# Antibody Fv design against an OsmC-like protein

The target was an OsmC-like protein from Actinomycetes, possibly a single domain of it.

Target sequence: MLIGSETVDGVFTPGELLKIALAACSGMSSDQPLARRLGEDYQVRIDVSGPADREQERYPVLDEKMVIDLSALTPEERARVLTVVERAVDQVCTVGRTLKAGAEVNFAVDARSHEDR

Starting Fv, with each chain numbered sequentially: VH: DVQLQESGPSLVKPSQTLSLTCSVTGDSITSRLWSWIRKFPGNRLEYMGYVGKKGGTYYNPSLKSRISITRDTSKNQYYLDLNSVTTEDTATYYCANSSFEYWGQGTLVTVSA VL: DIVLTQSPATLSVTPGNSVSLSCRASQSVSSWLHWYQQKSHESPRLLIKFADILASGIPSRFSGSGSGTDFTLSINSVETEDFGMYFCQQIKSFPYTFGGGTKLEIK

This is the structural model for those sequences.
């Protein structure tokens, strides 16, 4: 995986990686309940959007949309799957829970001058 | 059961500051991001800005430095101040949460001499 | 700012018939678009989130479709309680923006 500016082909920006991490975490958190009910070969897509607050340089809102075909299920089965998936994502997704809580981030610089003789 | 209620004066004179309160019940204002939206005569809606979970704010550039959104967590309220109003600020003002599932009932503010 | 253009401005329909309302964005918003109903003297009511997801408590005769710049709200078998204003809103980029609305009225 390559990381860089928006102008570099084939790389992700840090903001894109944040959104990808959230989507991946939500997908992994919901995998077992979905696979159990739909089979291991089920298909799902998770879209994530986050409008930037340019004054504060952050993403105050992150929106997730899970796209999955449940047309083979009865209405009762669909309702059950939705409930279980929402619960799993809420309770299990560590990236989502970290963002909702807001982590403390500590930054330090090691400005070493070793070997400067 | 989250509920929002706008309150404040219904009439404000030009050049004064429009000040509104949104009272929130059923949830803590520190748990969500809270917005102000207004609707002009003629059905034009404008997103004004928000106050976030830690008190940070965003303001629509169309309002420039005239707008201030603040909160009082002890009262579970957040506020809109709009400075230097003109008759073009006449609108119905709404408070809402960040997902727009919950809205206040709206309060009409008329700016008139 | 992303401009949303709704058409038609007014739509007259006989109850029981179906209608479609259009919202077009000046640039792609992917599927990050909401639809609202607003009746006289009421606040906006969220109908459709993220282009095509029915909001909680909304009757299934409402549906949304589209992606990118071209979006449609459909009402199957319009009921008398459905008359009022309909707005789209993009939530892709700040500032969030709304369309100019479509008035749905009895024919």
């Amino acid at each position: 995986m390559l990381i860089g500016s928006e102008t570099v082909d084939g790389v992700f920006t840090p903001g894109e990686l944040l959104k990808i991490a959230l989507a991946a975490c939500s997908g992994m958190s919901s995998d077992q309940p979905l696979a159990r009910r739909l089979g291991e070969d089920y298909q799902v897509r998770i879209d994530v959007s986050g409008p930037a607050d340019r004054e504060q340089e952050r993403y105050p809102v992150l929106d997730e949309k899970m796209v999955i075909d449940l047309s083979a299920l009865t209405p009762e089965e669909r309702a059950r799957v939705l409930t279980v998936v929402e619960r799993a994502v809420d309770q299990v997704c560590t990236v989502g829970r970290t963002l909702k809580a807001g982590a403390e981030v500590n930054f330090a610089v090691d400005a070493r001058s070793h070997e400067d003789r | 059961d989250v509920q929002l209620q706008e309150s404040g004066p219904s009439l404000v004179k030009p050049s004064q500051t429009l000040s509104l309160t949104c009272s929130v019940t059923g949830d803590s204002i520190t748990s969500r991001l809270w917005s102000w939206i207004r609707k002009f005569p003629g059905n034009r809606l404008e997103y004004m800005g928000y106050v976030g979970k830690k008190g940070g704010t965003y303001y629509n550039p169309s309002l420039k430095s005239r707008i201030s959104i603040t909160r009082d967590t002890s009262k579970n309220q957040y506020y809109l101040d709009l400075n230097s109003v003109t008759t073009e600020d006449t609108a119905t003002y709404y408070c809402a949460n960040s997902s727009f599932e919950y809205w206040g009932q709206g309060t009409l503010v008329t700016v008139s001499a | 700012d992303i401009v949303l253009t709704q058409s038609p401005a007014t739509l007259s329909v006989t109850p029981g018939n179906s209608v479609s309302l259009s919202c077009r964005a000046s640039q792609s918003v992917s599927s990050w678009l909401h639809w609202y109903q607003q009746k006289s003297h009421e606040s906006p009511r969220l109908l459709i989130k993220f282009a095509d997801i029915l909001a909680s408590g909304i009757p299934s005769r409402f549906s949304g479709s589209g992606s990118g710049t071209d979006f449609t709200l459909s009402i199957n078998s319009v009921e008398t309680e459905d008359f009022g204003m309909y707005f789209c809103q993009q939530i892709k980029s700040f500032p969030y923006t709304f369309g100019g609305g479509t008035k749905l009225e009895i024919k």

All structures and binding effects described here came from computational prediction, not from laboratory measurement.

Round 1. Making heavy Y58W in the starting design raised predicted binding. Heavy Tyr58, in CDR-H2, had rested against target Asp53, and tryptophan kept that contact. Its broader ring probably covered this part of the target loop more fully. The mutation was carried forward.

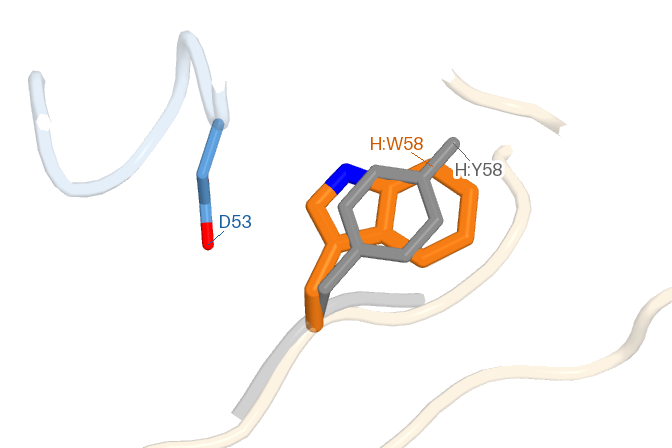
Heavy Y58W beside target Asp53, with the old side chain in gray, the new one in orange and the target in blue. Dashes in these pictures mark polar contacts in a single prediction; the text follows the consensus of the predictions, so the two can differ.

Round 2. Heavy K53Q with light F94E greatly weakened predicted binding, and no reliable pose emerged. Heavy Lys53 (CDR-H2) had hydrogen-bonded to the backbone of target Lys100, while light Phe94 (CDR-L3) had covered target Pro51, Ala52 and Pro60. A charged glutamate seemed ill suited to that nonpolar patch, although neither mutation was tested alone. Both were dropped.

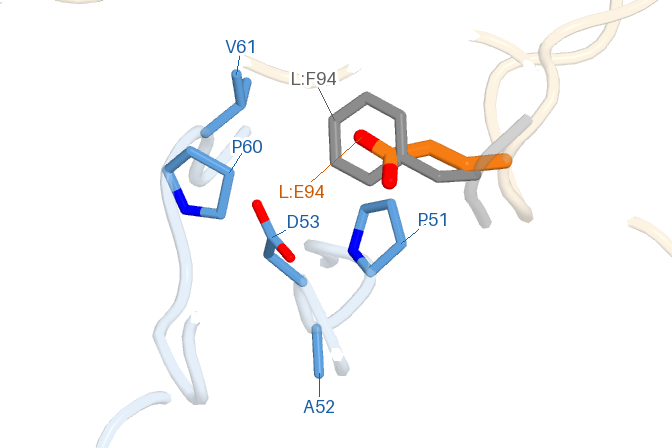
Light F94E with target Pro51, Ala52, Asp53, Pro60 and Val61.

Round 3. Heavy W58Y with light K92Q amounted to a downgrade in modelled binding. Heavy Tyr58 still met target Asp53, and light Gln92 (CDR-L3) only grazed target Ser49 and Pro51, as the lysine had. Undoing the gain from round 1 may have been enough to explain the decline. Heavy Trp58 and light Lys92 stayed.

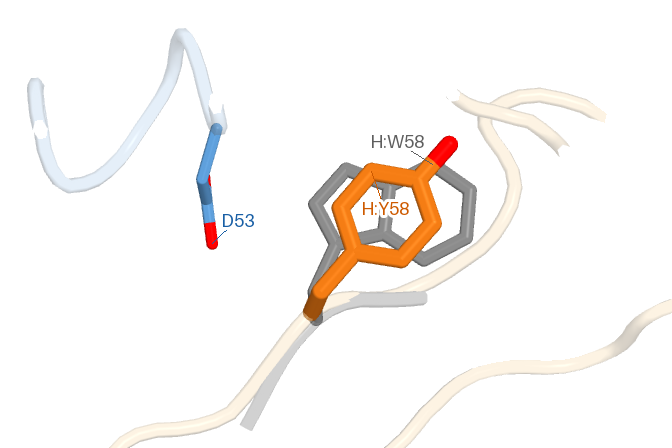
Heavy W58Y next to target Asp53.

Round 4. For the heavy L33I variant, predicted affinity held about steady. Leucine and isoleucine at this CDR-H1 position both lay against target Pro60, so moving the branch in the side chain apparently preserved much the same hydrophobic contact. The mutation was not adopted.

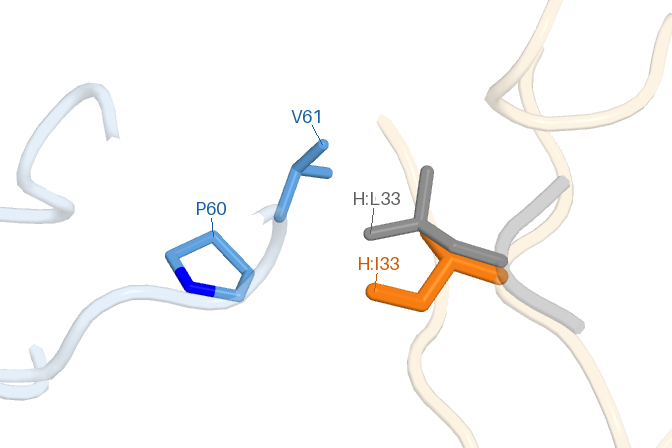
Heavy L33I near target Pro60 and Val61.

Round 5. With heavy W58N and light W32R, the Fv was predicted to bind far less strongly and could not be placed with confidence. Heavy Trp58 had covered target Asp53, and light Trp32 (CDR-L1) had spread across target strand residues Asp47, Val48, Ser49, Asp63 and Lys65. A small amide and a flexible, charged arginine probably could not replace those flat rings, though their separate costs were unknown. Both tryptophans were retained.

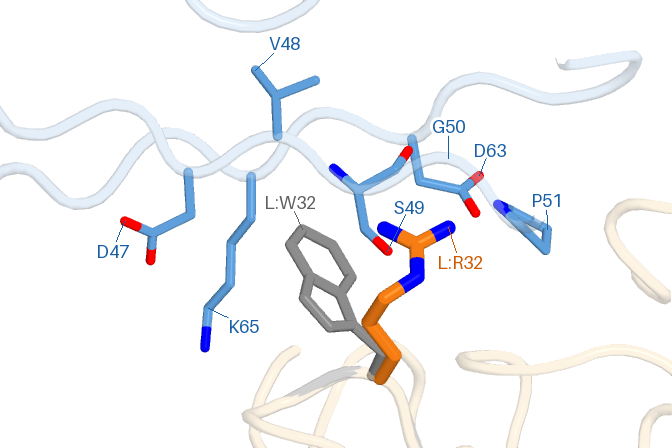
Light W32R, laid onto the earlier design's pose, with target Asp47, Val48, Ser49, Gly50, Pro51, Asp63 and Lys65.

Round 6. Under light Y96I, the modelled interface became weaker. Light Tyr96 (CDR-L3) had leaned on target Pro51, whereas isoleucine made no consistent contact with the target. Aromatic rings pack well against proline, and the shorter side chain probably fell short of it. Tyrosine stayed.

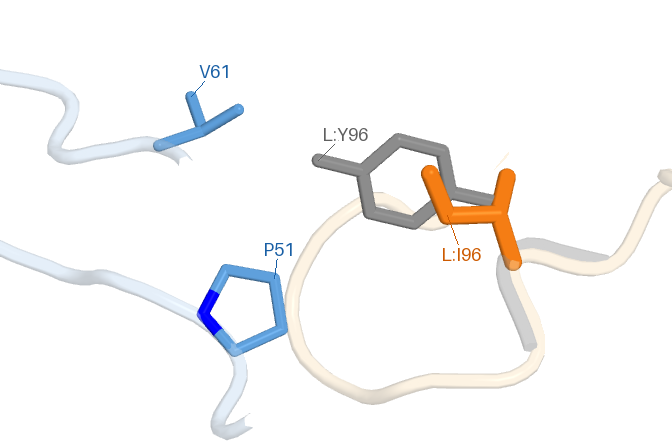
Light Y96I with target Pro51 and Val61.

Round 7. When heavy L33I and heavy K53E were made together, predicted binding went up. Heavy Ile33 contacted target Val61, where leucine had contacted Pro60. At heavy position 53, lysine's hydrogen bond to the target Lys100 backbone gave way to a salt bridge between glutamate and target Arg58. Since L33I alone had been neutral, the new charge pair probably helped, perhaps by also seating the isoleucine differently. This variant became the best design so far.

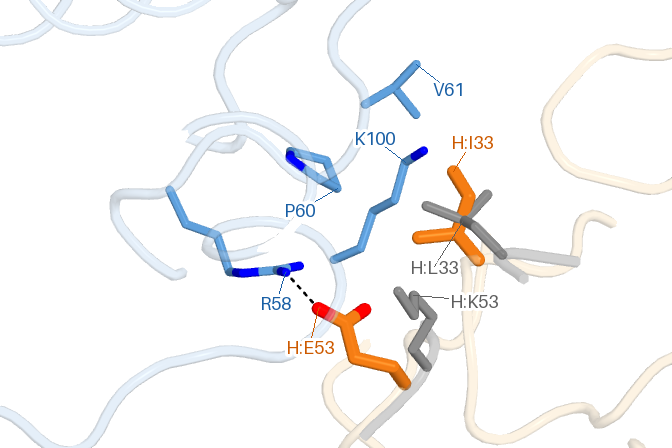
Heavy L33I and K53E with target Arg58, Pro60, Val61 and Lys100.

Round 8. Light F94L weakened computed binding relative to the round 7 design. Phenylalanine had touched target Pro51, Ala52 and Pro60. Leucine kept only Pro51 of these and picked up Asp53, which suggested that it traded nonpolar coverage for a less suitable, charged neighbour. It was rejected.

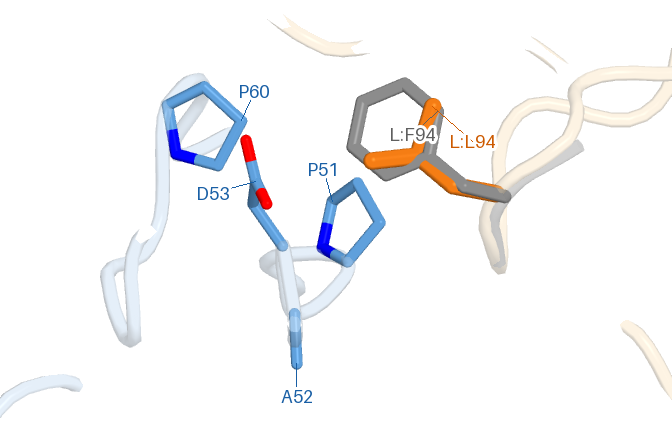
Light F94L among target Pro51, Ala52, Asp53 and Pro60.

Round 9. Heavy W34R with light S93A was a roughly neutral change for predicted binding. Heavy position 34 (CDR-H1) had no lasting target contact as either tryptophan or arginine. Light position 93 (CDR-L3) just brushed target Pro51 with or without its hydroxyl. The pair was not kept.

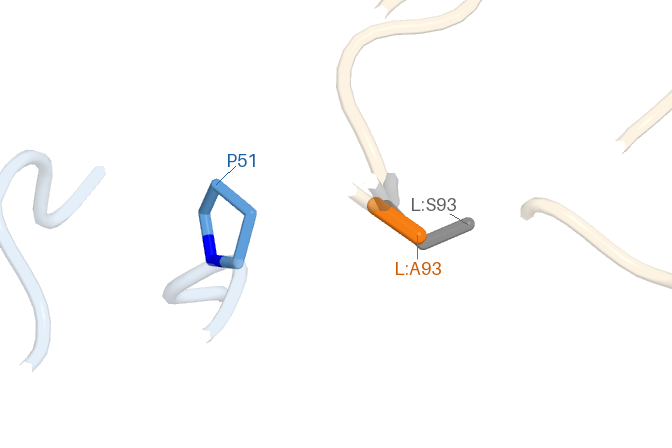
Light S93A beside target Pro51.

Round 10. For the heavy R32Q variant, computed affinity stayed about the same. Neither arginine nor glutamine at this CDR-H1 position engaged the target steadily, so removing the charge broke no visible interaction. The round 7 design remained the best so far.

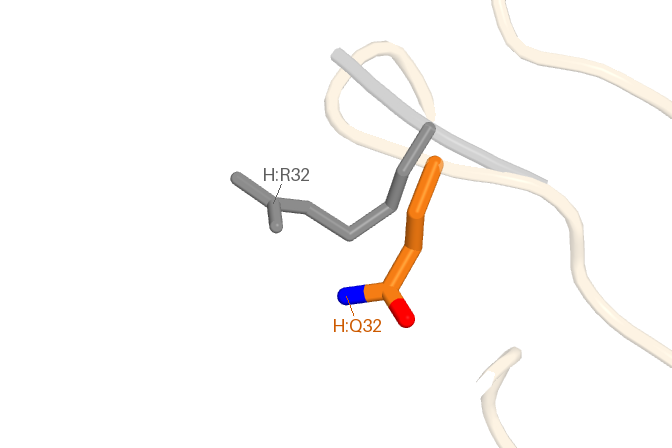
Heavy R32Q, with no target residue close enough to be drawn.

Round 11. Once given light S31L and light D52T, the Fv was expected to bind much less strongly, and its pose became uncertain. Light Asp52 (CDR-L2) had formed a salt bridge with target Lys65, which light Ser31 (CDR-L1) had lightly touched. Threonine could not supply the negative charge, and leucine may have crowded the same lysine. The effects could not be separated, and both mutations were discarded.

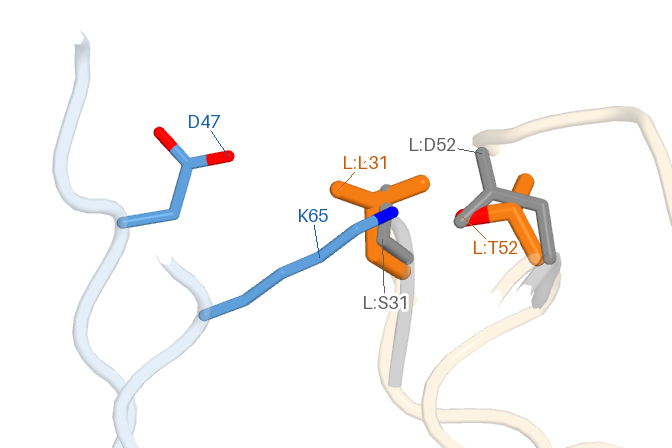
Light D52T and S31L, laid onto the earlier design's pose, with target Asp47 and Lys65.

Round 12. Under heavy G56Q and heavy W58Y, the predicted interface became far weaker. Heavy Gly56 (CDR-H2) had only skimmed target Gln56, but glutamine pressed against both Gln56 and Arg58. Heavy Tyr58 still met target Asp53, while light Phe94 lost its contact with target Ala52. The added bulk may have nudged the target loop, compounding the loss of the larger ring. Neither mutation was kept.

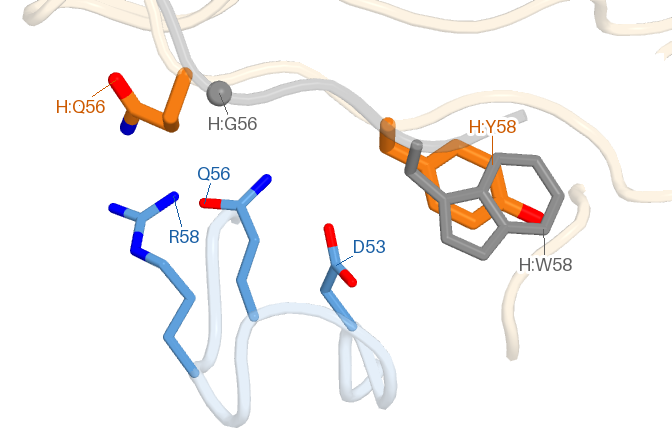
Heavy W58Y and G56Q with target Asp53, Gln56 and Arg58.

Round 13. Making heavy R32Q and heavy W34R together raised predicted binding. Neither position had steady target contact before or after, so the contacts did not explain the gain. R32Q had been neutral alone, as had W34R alongside light S93A. Because they flank heavy Ile33, an indirect effect on CDR-H1 was possible. Both were carried forward into the new best design so far.

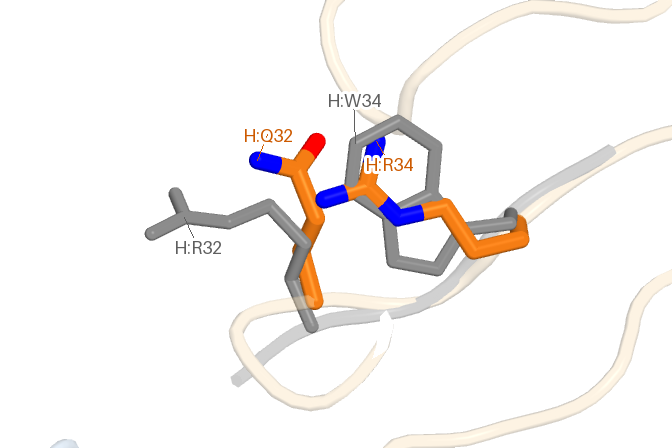
Heavy R32Q and W34R, with no target residue near enough to be shown.

Round 14. Heavy I33L weakened modelled binding relative to the round 13 design. Leucine reached both target Pro60 and Val61, whereas isoleucine had met only Val61, so the extra contact did not account for the result. The two residues had been about equivalent in round 4, suggesting that the preference depended on the surrounding heavy-chain mutations. Isoleucine was retained.

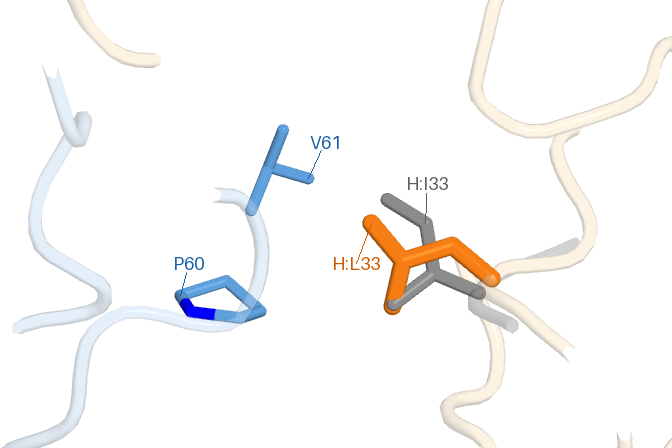
Heavy I33L near target Pro60 and Val61.

Round 15. Heavy G56V with light D52Q was a large downgrade in predicted binding and left no dependable pose. Valine added a branched side chain where heavy Gly56 had sat close to target Gln56, and glutamine removed the charge that had paired light Asp52 with target Lys65. Both positions had figured in earlier large losses, and either could have been responsible. The pair was dropped.

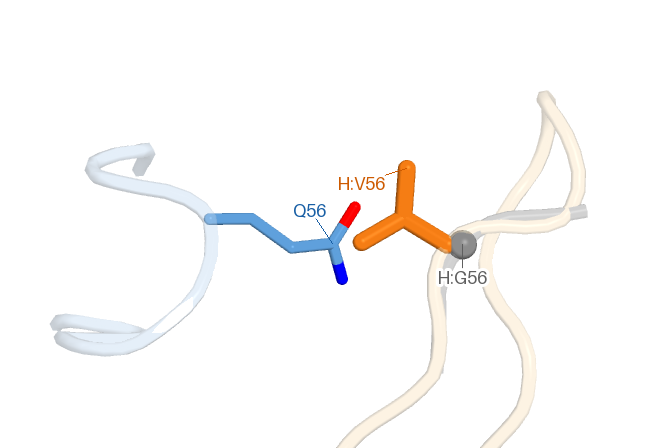
Heavy G56V, laid onto the earlier design's pose, beside target Gln56.

Round 16. For the light S93D and F94L variant, predicted affinity was essentially level. Light Asp93 grazed target Pro51, as serine had. Light Leu94 again contacted target Pro51 and Asp53 and gave up Ala52 and Pro60. Either the aspartate or the altered CDR-H1 may have offset the cost seen in round 8, but the contacts did not show how. The mutations were not adopted.

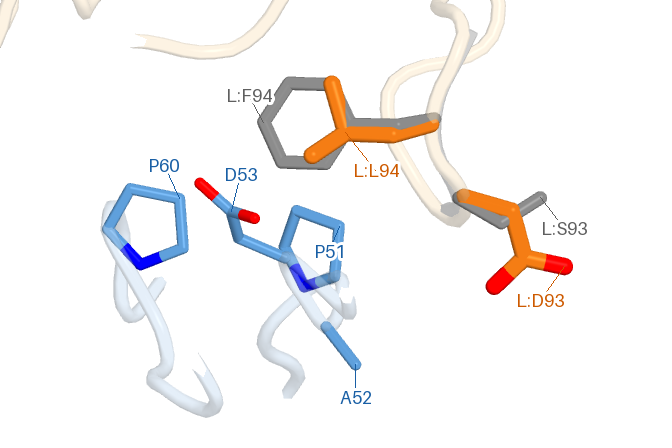
Light F94L and S93D with target Pro51, Ala52, Asp53 and Pro60.

Round 17. With heavy W58Y and light K92W, the Fv was predicted to bind far less strongly. Heavy Tyr58 stayed against target Asp53, and light Trp92, like lysine, made only glancing contact with target Ser49 and Pro51, but the overall pose shifted. The bulky indole may have been hard to accommodate, adding to the cost of the smaller heavy-chain ring. Both were rejected.

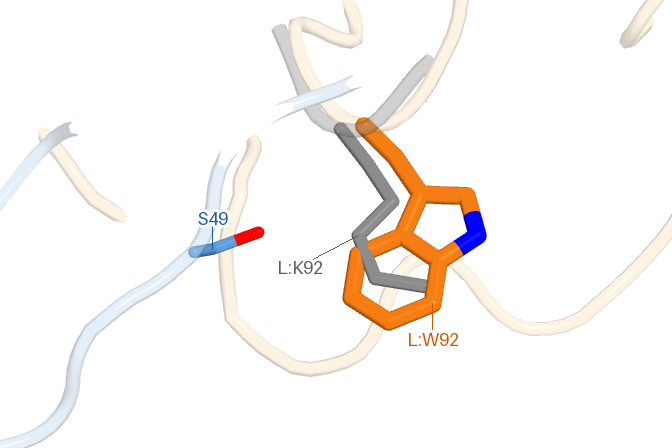
Light K92W next to target Ser49.

The best design overall came from round 13 and carried heavy R32Q, L33I, W34R, K53E and Y58W, with the light chain unchanged. Its predicted binding was far better than that of the starting design, and its interface was modelled with moderate confidence.

Final sequence: VH: DVQLQESGPSLVKPSQTLSLTCSVTGDSITSQIRSWIRKFPGNRLEYMGYVGEKGGTWYNPSLKSRISITRDTSKNQYYLDLNSVTTEDTATYYCANSSFEYWGQGTLVTVSA VL: DIVLTQSPATLSVTPGNSVSLSCRASQSVSSWLHWYQQKSHESPRLLIKFADILASGIPSRFSGSGSGTDFTLSINSVETEDFGMYFCQQIKSFPYTFGGGTKLEIK

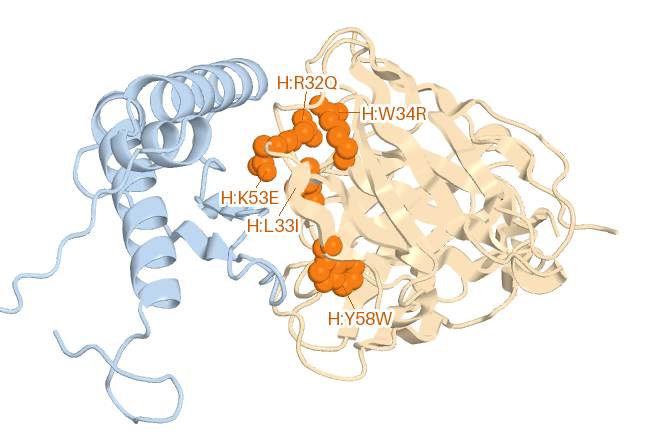
The whole final complex, with the target in pale blue, the binder in pale orange and the side chains that differ from the start as orange spheres.

On the target's strands, the predictions favored aromatic coverage and a negative charge beside Lys65. Light Trp32 spanned target Asp47 to Ser49, Asp63 and Lys65, and light Asp52 formed the salt bridge. Light Phe50 lay against target Asp63 and Lys65 and made a backbone hydrogen bond to the lysine, which light Ile53 also contacted, though neither light residue was varied.

On the target's loops, they favored light Tyr96 against Pro51, light Phe94 over Pro51, Ala52 and Pro60, and heavy Trp58 against Asp53. Leucine at light 94 was tolerated in only one setting. Heavy Glu53 opposite target Arg58 was favored in combination with heavy Ile33 against target Val61, and the heavy Gln32 and Arg34 pair helped without steady contact. Two untested residues completed the interface: heavy Tyr50 hydrogen-bonded to target Asp53 and touched Pro60, and heavy Thr57 made a backbone hydrogen bond to target Gln56.

The predictions argued against shrinking the contacting aromatics or putting charged residues in their place, neutralizing light Asp52, and adding bulk at heavy Gly56 or light Lys92. Every large loss came from a pair of mutations, however, so most of these cautions remained inferences about the individual positions.